# Shaping a helical minibinder against an SRPBCC protein

The target is an SRPBCC family protein from Cellulomonas. The site is a largely hydrophobic helical stretch, together with a neighbouring strand and loops, and the binder is an 80-residue design with four helices.

Target sequence: MQARPYELRSVWHVPASRQECWDVLGDPRMTWPRWWPRVEALDVRPAADGATGSRARLRFRSPVGYALVLDLRVGDADAPRRVVVHADGDLHGRADVRLTEPAPGTTRVEIAWRVRTTRRWMNALGPVAAPLFALAHAAMMRAGERGLRRYLRTVRESPASGPTSRRA

Starting binder: DDDDDDGDDDEDRRNLRRMAPIILRFLSARNRRAYRKLVRRLLDPDATDEEIERDREELRRALEESRRSKAYLRRLLRAF

In silico complex, binder last:
Amino acid sequence: MQARPYELRSVWHVPASRQECWDVLGDPRMTWPRWWPRVEALDVRPAADGATGSRARLRFRSPVGYALVLDLRVGDADAPRRVVVHADGDLHGRADVRLTEPAPGTTRVEIAWRVRTTRRWMNALGPVAAPLFALAHAAMMRAGERGLRRYLRTVRESPASGPTSRRA
Amino acid sequence: DDDDDDGDDDEDRRNLRRMAPIILRFLSARNRRAYRKLVRRLLDPDATDEEIERDREELRRALEESRRSKAYLRRLLRAF
């Protein structure tokens, strides 16, 4: 059974500085479950001295009812502009993430996943389910964008609380 | 450690049983028939790889022949 490749691109528009977005997305404590619906951190192993080499095992529950468990590893990075994240587990491949700040306090996050499915049930259903999988991915990514926007807004509107992800 | 594990096969069958009725909902009547045949084959422990691939190819051909590919995507989009 041949694994089906997916090339999936998302763009997030976040009303925060590029550094603020970078710090939340790459927080070594892995804050994604706090703001990204349907994401759970199962294991987090930050690298000793920086982002490259950091690992996390995450569960992503799609809105259609299946879940993917991914082992993510931070590869080449040029903070706060770009990072490559390698994926293994239920998907195999990589995500290329690029952050630009087209205006002060506004960040554009481009996320390009180039992955193959590894689970037999996903590969077997590829002929019929690939559009569903792509749409589920897009829905997950849109939920991530909305969650990050809300999270950063809440932090700003309640400065006494501060963002917990920025302690590092 | 990547040893074969009955747990992985069980998880795949569980996901297949969960997802099969969901995916079925978005298919035309013709595509449903080919899809059900494939799902039944995948759940059959005696099915051969050649039988599975034959059913998978039949489904792929049915999907390619369907003008409702765009309608299928629109129905999925509305569900989200």
């Amino acid at each position: 059974m041949q694994a089906r490749p997916y090339e999936l691109r998302s763009v997030w528009h976040v009303p925060a500085s590029r550094q603020e977005c970078w710090d939340v997305l790459g927080d070594p404590r892995m804050t994604w479950p706090r703001w990204w619906p349907r994401v759970e951190a199962l294991d987090v192993r930050p690298a000793a001295d920086g982002a490259t080499g950091s690992r996390a095992r995450l569960r992503f529950r799609s809105p259609v009812g299946y879940a993917l468990v991914l082992d993510l590893r931070v590869g080449d990075a040029d903070a706060p502009r770009r990072v490559v994240v390698h994926a293994d587990g239920d998907l195999h491949g990589r995500a290329d993430v690029r952050l630009t700040e087209p205006a002060p306090g506004t960040t554009r996050v481009e996320i390009a996943w180039r992955v193959r499915t590894t689970r037999r049930w996903m590969n077997a259903l590829g002929p019929v389910a690939a559009p569903l999988f792509a749409l589920a991915h897009a829905a997950m990514m849109r939920a991530g964008e909305r969650g990050l926007r809300r999270y950063l807004r809440t932090v700003r509107e309640s400065p006494a609380s501060g963002p917990t992800s920025r302690r590092a | 450690d990547d040893d074969d594990d009955d747990g992985d096969d069980d998880e795949d069958r569980r996901n297949l049983r969960r997802m099969a009725p969901i995916i079925l909902r978005f298919l035309s009547a013709r595509n449903r028939r080919a899809y059900r045949k494939l799902v039944r084959r995948l759940l059959d422990p005696d099915a051969t790889d050649e039988e599975i691939e034959r059913d998978r190819e039949e489904l792929r051909r049915a999907l390619e022949e369907s003008r409702r590919s765009k309608a299928y995507l629109r129905r999925l989009l509305r569900a989200f």

On the target, the helical stretch runs from about R120 to A136, with V64 to A67 alongside. Every structure and contact here is computed, and each verdict on binding is a prediction from the modelled interface, never a measurement. Each mutant is built from, and compared with, the best design so far, called the incumbent.

## The central patch and its polar rim

The first mutant combines L63I and L77F, and the modelled interaction stays about level. In binder helix 3, isoleucine covers the target's P127 and V128 just as leucine does. In helix 4, L77 only grazes the target's L135, and phenylalanine finds no lasting partner. The starting design remains the incumbent.

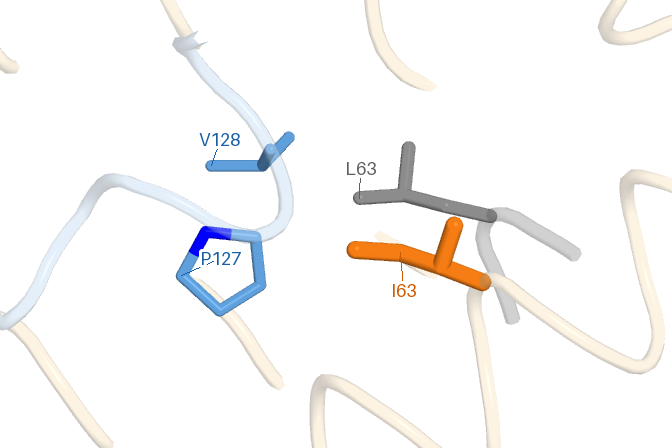
Binder change L63I beside target P127 and V128, with the old side chain gray, the new one orange and target residues blue. Here and below, any dashes link polar atoms that lie close in one sampled model; the text follows the consensus of the predictions, so the two can differ.

With R18D and R56T, the modelled interaction gets much weaker. The incumbent's R18, in helix 1, hydrogen-bonds to the backbone of target G65. Its R56, in helix 3, lies against target M1, A124 and P127 and bonds to the backbone of N123 and A124. The mutant cannot be placed reliably, perhaps because both replacements lack arginine's reach.

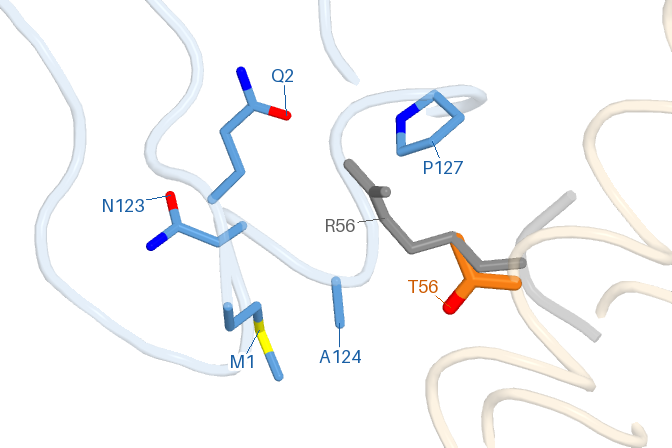
Binder change R56T with target M1, N123, A124 and P127.

D12E, L42I and L76I together weaken the modelled interaction. Binder D12 forms a salt bridge with target R119 and touches W121. Binder L42, in helix 2, meets target A124, while binder L76 rests on P131, L132 and L135. Each change preserves chemistry but alters shape, which may spoil a close fit, though the uncertain pose singles out none.

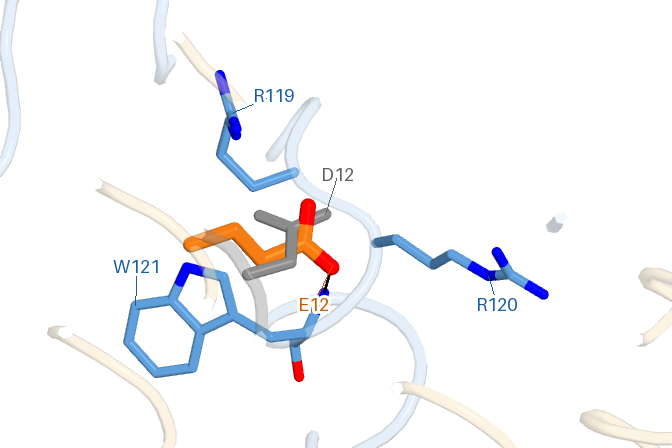
Binder change D12E near target R119, R120 and W121.

Pairing M19R with R56Q makes the modelled interaction far weaker, with no dependable pose. In helix 1, M19 sits against target V64, Y66 and W121, a nonpolar setting likely to resist a charge. Glutamine at binder position 56 can still donate hydrogen bonds, but it is shorter than arginine. Either change could be responsible.

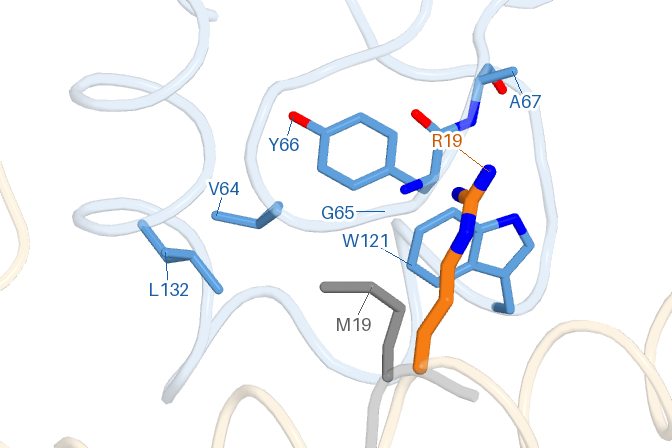
Binder change M19R, overlaid on the earlier design's pose, among target V64, Y66 and W121.

D12Y with L77V leaves the modelled interaction essentially unchanged. Tyrosine gives up the salt bridge to target R119 and lies on R120, W121 and A124, while binder E11 takes over the pairing with R119. Valine skims target L135 as leucine does. Gains appear to offset losses, and the incumbent stays.

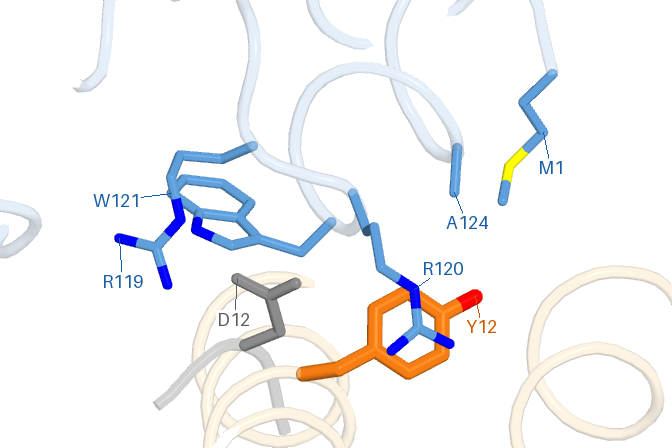
Binder change D12Y with target R119, R120, W121 and A124.

The modelled interaction weakens under L27A, L63I and L73A. The incumbent's L27, in a loop, and L63 both touch target V128, and its L73 brushes P131 and L135. The mutant's placement is unclear. Since L63I is tolerated in the first mutant, suspicion falls on the alanines, which remove hydrophobic bulk.

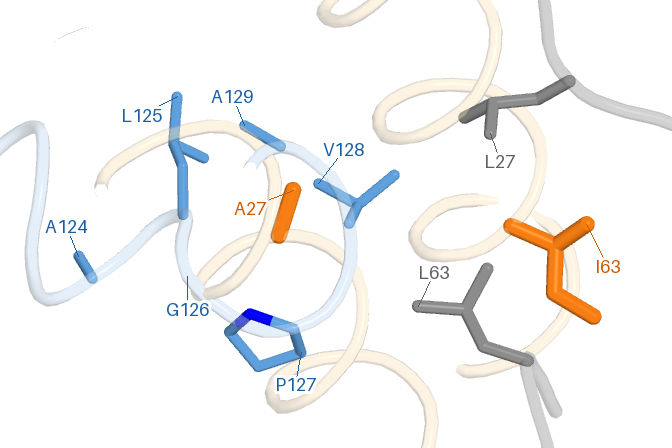
Binder changes L63I and L27A, superposed on the earlier design's pose, around target P127 and V128.

D49A, R56K and L63I, all in helix 3, give a weaker modelled interaction and an unresolved pose. Binder D49 has no persistent target partner to lose. Lysine keeps the charge of R56 but lacks its flat guanidinium group, which can donate several hydrogen bonds at once, so charge alone may be insufficient beside target N123 and A124.

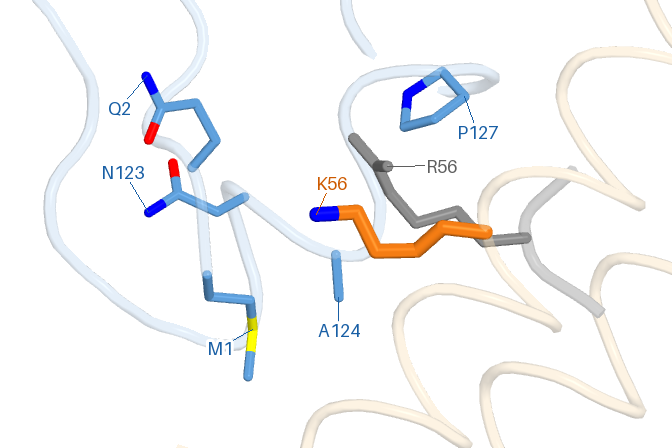
Binder change R56K near target N123, A124 and P127.

## Helix 1, the strand and the surrounding loops

Combining I22F, S66D and L77A makes the modelled interaction stronger. In helix 1, I22 hardly reaches target V64, whereas the larger phenylalanine settles against it. Neither binder D66, in a loop, nor A77 holds a target contact. Elsewhere, binder E11 gains a salt bridge to target R59, and binder R18 loses its backbone bond. The ring is a plausible cause, though not an isolated one, and all three changes enter the new incumbent.

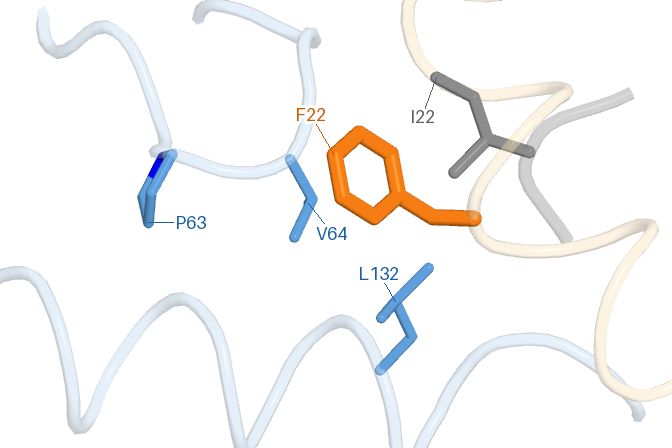
Binder change I22F beside target P63, V64 and L132.

A47D and T48Q make little difference to the modelled interaction. In this binder loop, the backbone of A47 hydrogen-bonds to target R120. Aspartate barely meets that arginine, and Q48 loses threonine's faint touch on it. An acid near a base does not guarantee a salt bridge, and neither change is kept.

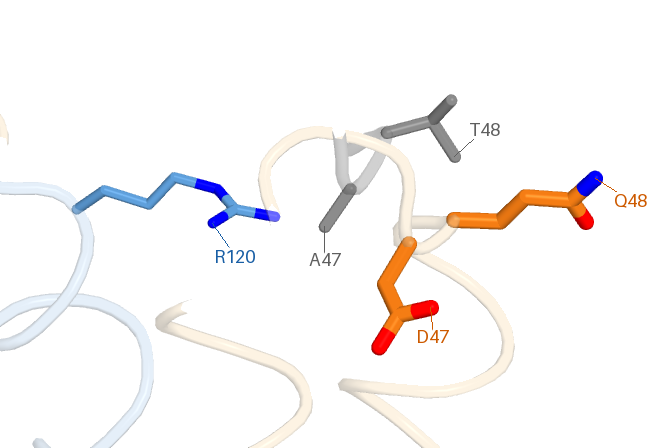
Binder changes A47D and T48Q near target R120.

D8Y, N15W and R56V sharply weaken the modelled interaction. In the incumbent, D8 pairs with target R119, and N15 fits against Y66 and W121 while bonding to the backbone of A67. Tyrosine removes a charge, tryptophan may be too bulky, and valine shortens the side chain lying on target A124 and P127. With no trustworthy pose, these effects cannot be separated.

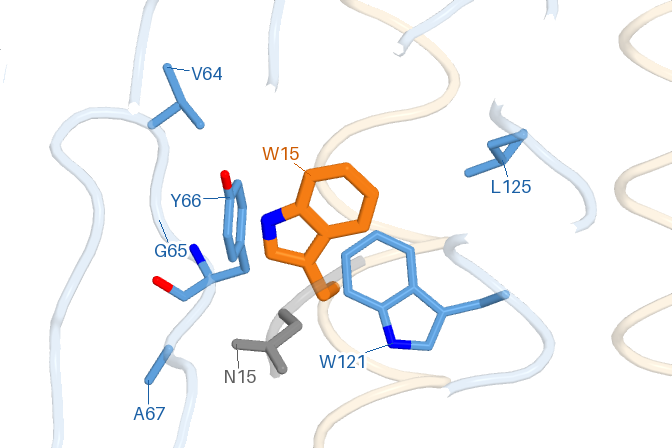
Binder change N15W with target Y66, A67 and W121.

For M19I, K70R and L73P, the modelled interaction gets stronger. Isoleucine retains methionine's contacts with target Y66, W121 and F133 and adds L132, so a branched, less flexible side chain may suit this hollow. Binder positions 70 and 73, in helix 4, stay clear of the target before and after. Binder I23 and Y35 regain target V128, although the E11 salt bridge drops out. This mutant becomes the incumbent.

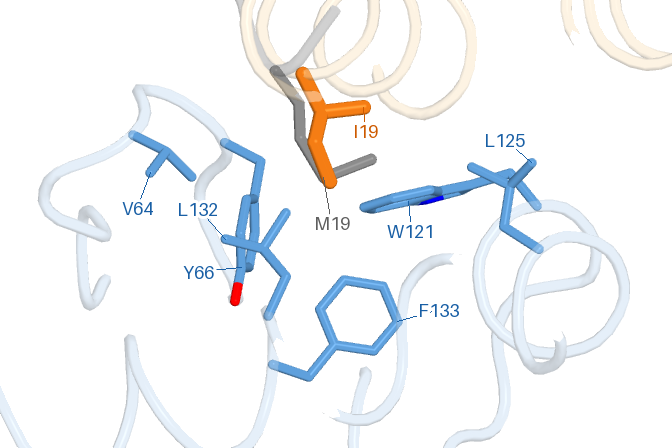
Binder change M19I among target Y66, W121, L132 and F133.

N15A plus R56L leaves the modelled interaction far weaker and the binder's position in doubt. The incumbent's N15 and R56 each hydrogen-bond to target backbone, at A67 and A124 respectively. Alanine and leucine side chains cannot do this, which probably removes an anchor from both helix 1 and helix 3.

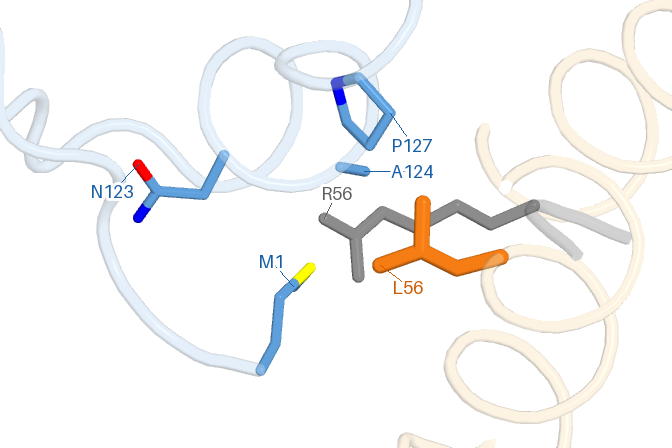
Binder change R56L with target N123, A124 and P127.

Next come D12I and I52E, and the modelled interaction weakens greatly, again without a credible pose. Binder D12 pairs with target R119 and hydrogen-bonds to W121. Isoleucine can do neither, and may lack the broad surface that lets tyrosine compensate. In helix 3, I52 only brushes target M1, R120 and A124, but a charge there could also be costly.

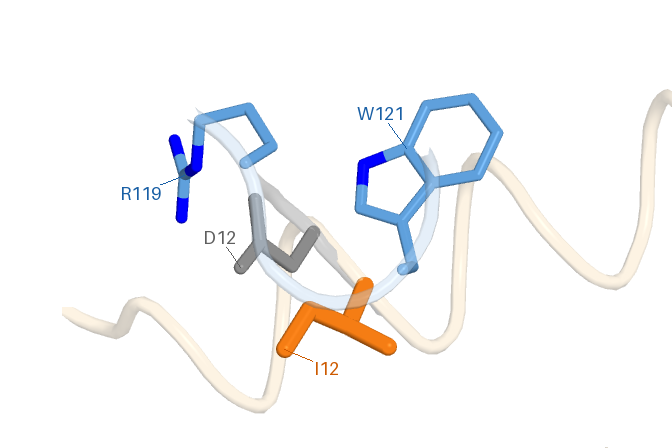
Binder change D12I beside target R119 and W121.

## The hydrophobic face from W121 to L135

Y35F and E65R strengthen the modelled interaction. In helix 2, tyrosine touches target V128, and phenylalanine touches both V128 and L125, although binder L42 loses L125. Shedding a hydroxyl plausibly suits these nonpolar neighbours. Binder position 65 has no stable target contact in either form, but an indirect effect is possible. Both changes carry forward.

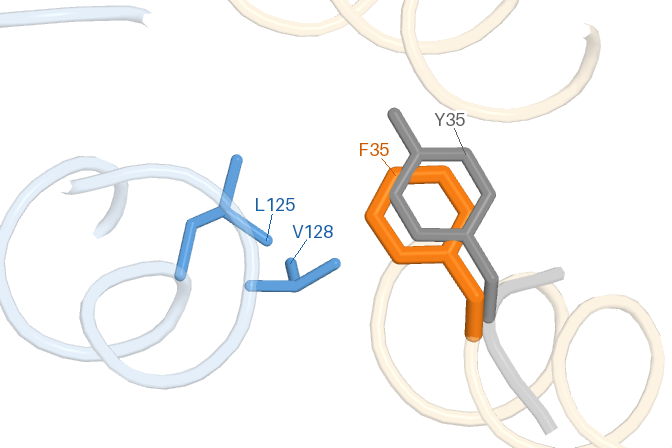
Binder change Y35F against target L125 and V128.

With I19M, A34L and R56K, the modelled interaction is weaker. Methionine meets the same target residues as I19, and binder position 34 remains off the interface. Lysine still touches target A124, but loses P127 and the backbone bonds to N123 and A124. That is the clearest structural loss, although the other changes may contribute.

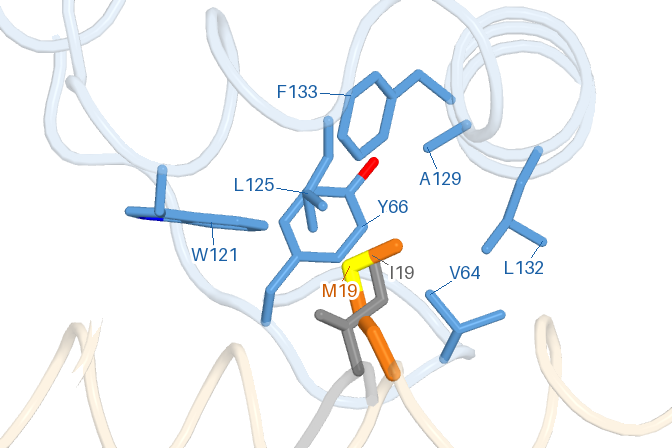
Binder change I19M among target Y66, W121, L132 and F133.

L16I and L63Y yield a stronger modelled interaction. In helix 1, position 16 shifts from target L125 to W121, and binder L42 recovers L125. Tyrosine at binder position 63 keeps target V128 but releases P127, while binder I23 moves from V128 to A129. The contacts are reshuffled and do not clearly explain the gain. The pair joins the incumbent.

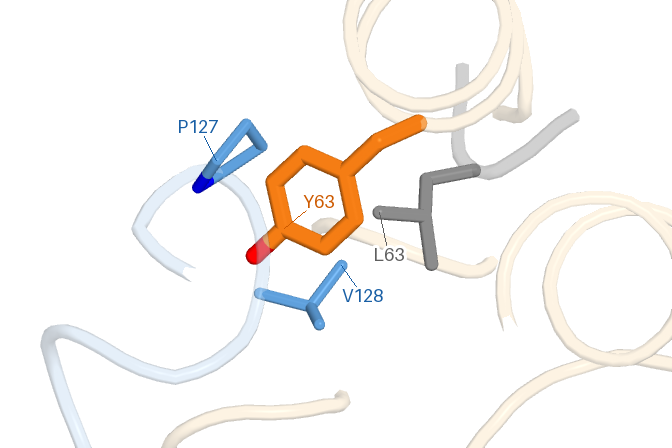
Binder change L63Y near target P127 and V128.

Under E11A, I19M and A77R, the modelled interaction becomes much weaker. Alanine removes the salt bridge that binder E11 has re-formed with target R59. Methionine keeps isoleucine's partners, and arginine touches target L135 as A77 now does, bringing a charge beside a nonpolar residue. An earlier mutant improves despite losing the same bridge, so the contacts only partly account for this drop.

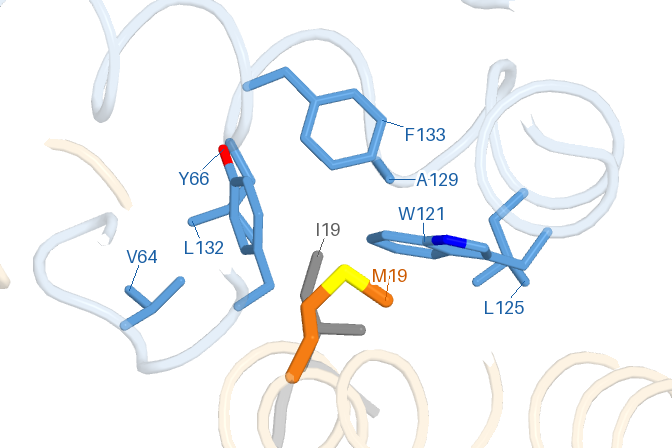
Binder change I19M with target Y66, W121, L132 and F133.

## What the target asks of a binder

The best design overall is the incumbent formed by L16I and L63Y, which also carries M19I, I22F, Y35F, E65R, S66D, K70R, L73P and L77A. Its modelled interaction is far stronger than that of the starting design, and its pose is predicted with confidence.

Final binder: DDDDDDGDDDEDRRNIRRIAPFILRFLSARNRRAFRKLVRRLLDPDATDEEIERDREELRRAYERDRRSRAYPRRLARAF

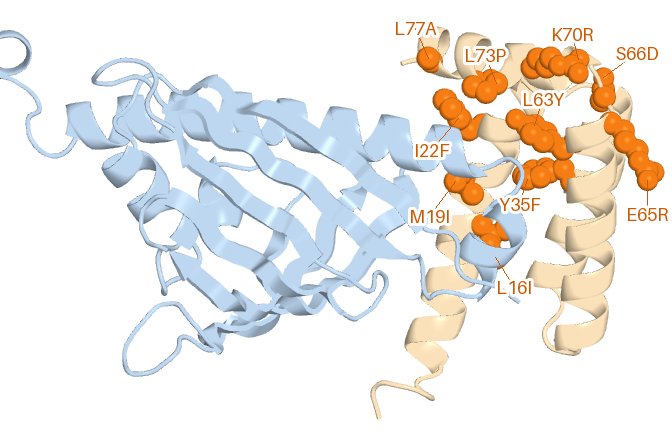
The final complex, with the target pale blue, the binder pale orange and side chains that differ from the start as orange spheres.

The predictions favor broad hydrophobic cover. Binder I16, I19, F22 and I23 spread over target V64, Y66, W121, A129, L132 and F133. Binder L27, F35, L38, L42, L59 and Y63 cover the region from target A124 to V128, and binder Y72, L76 and F80 extend the cover to P131 and L135. The preferred designs have isoleucine at binder positions 16 and 19 and aromatic rings at 22, 35 and 63, though each arrives alongside other changes.

Around that core, the predictions favor polar side chains that reach specific partners. Binder R56 and N15 bond to target backbone, and binder E11, D12 and D49 pair with target R59, R119 and R120 respectively. Keeping R56 is the most consistent lesson: every mutant replacing it, even with lysine, has a weaker modelled interaction, although none changes it alone. Binder position 12 appears to accept tyrosine when another acid takes over R119.

The predictions argue against replacing N15, trimming binder L27, or putting charge at binder positions 19, 52 or 77. These cautions all come from combined changes, so each remains an inference.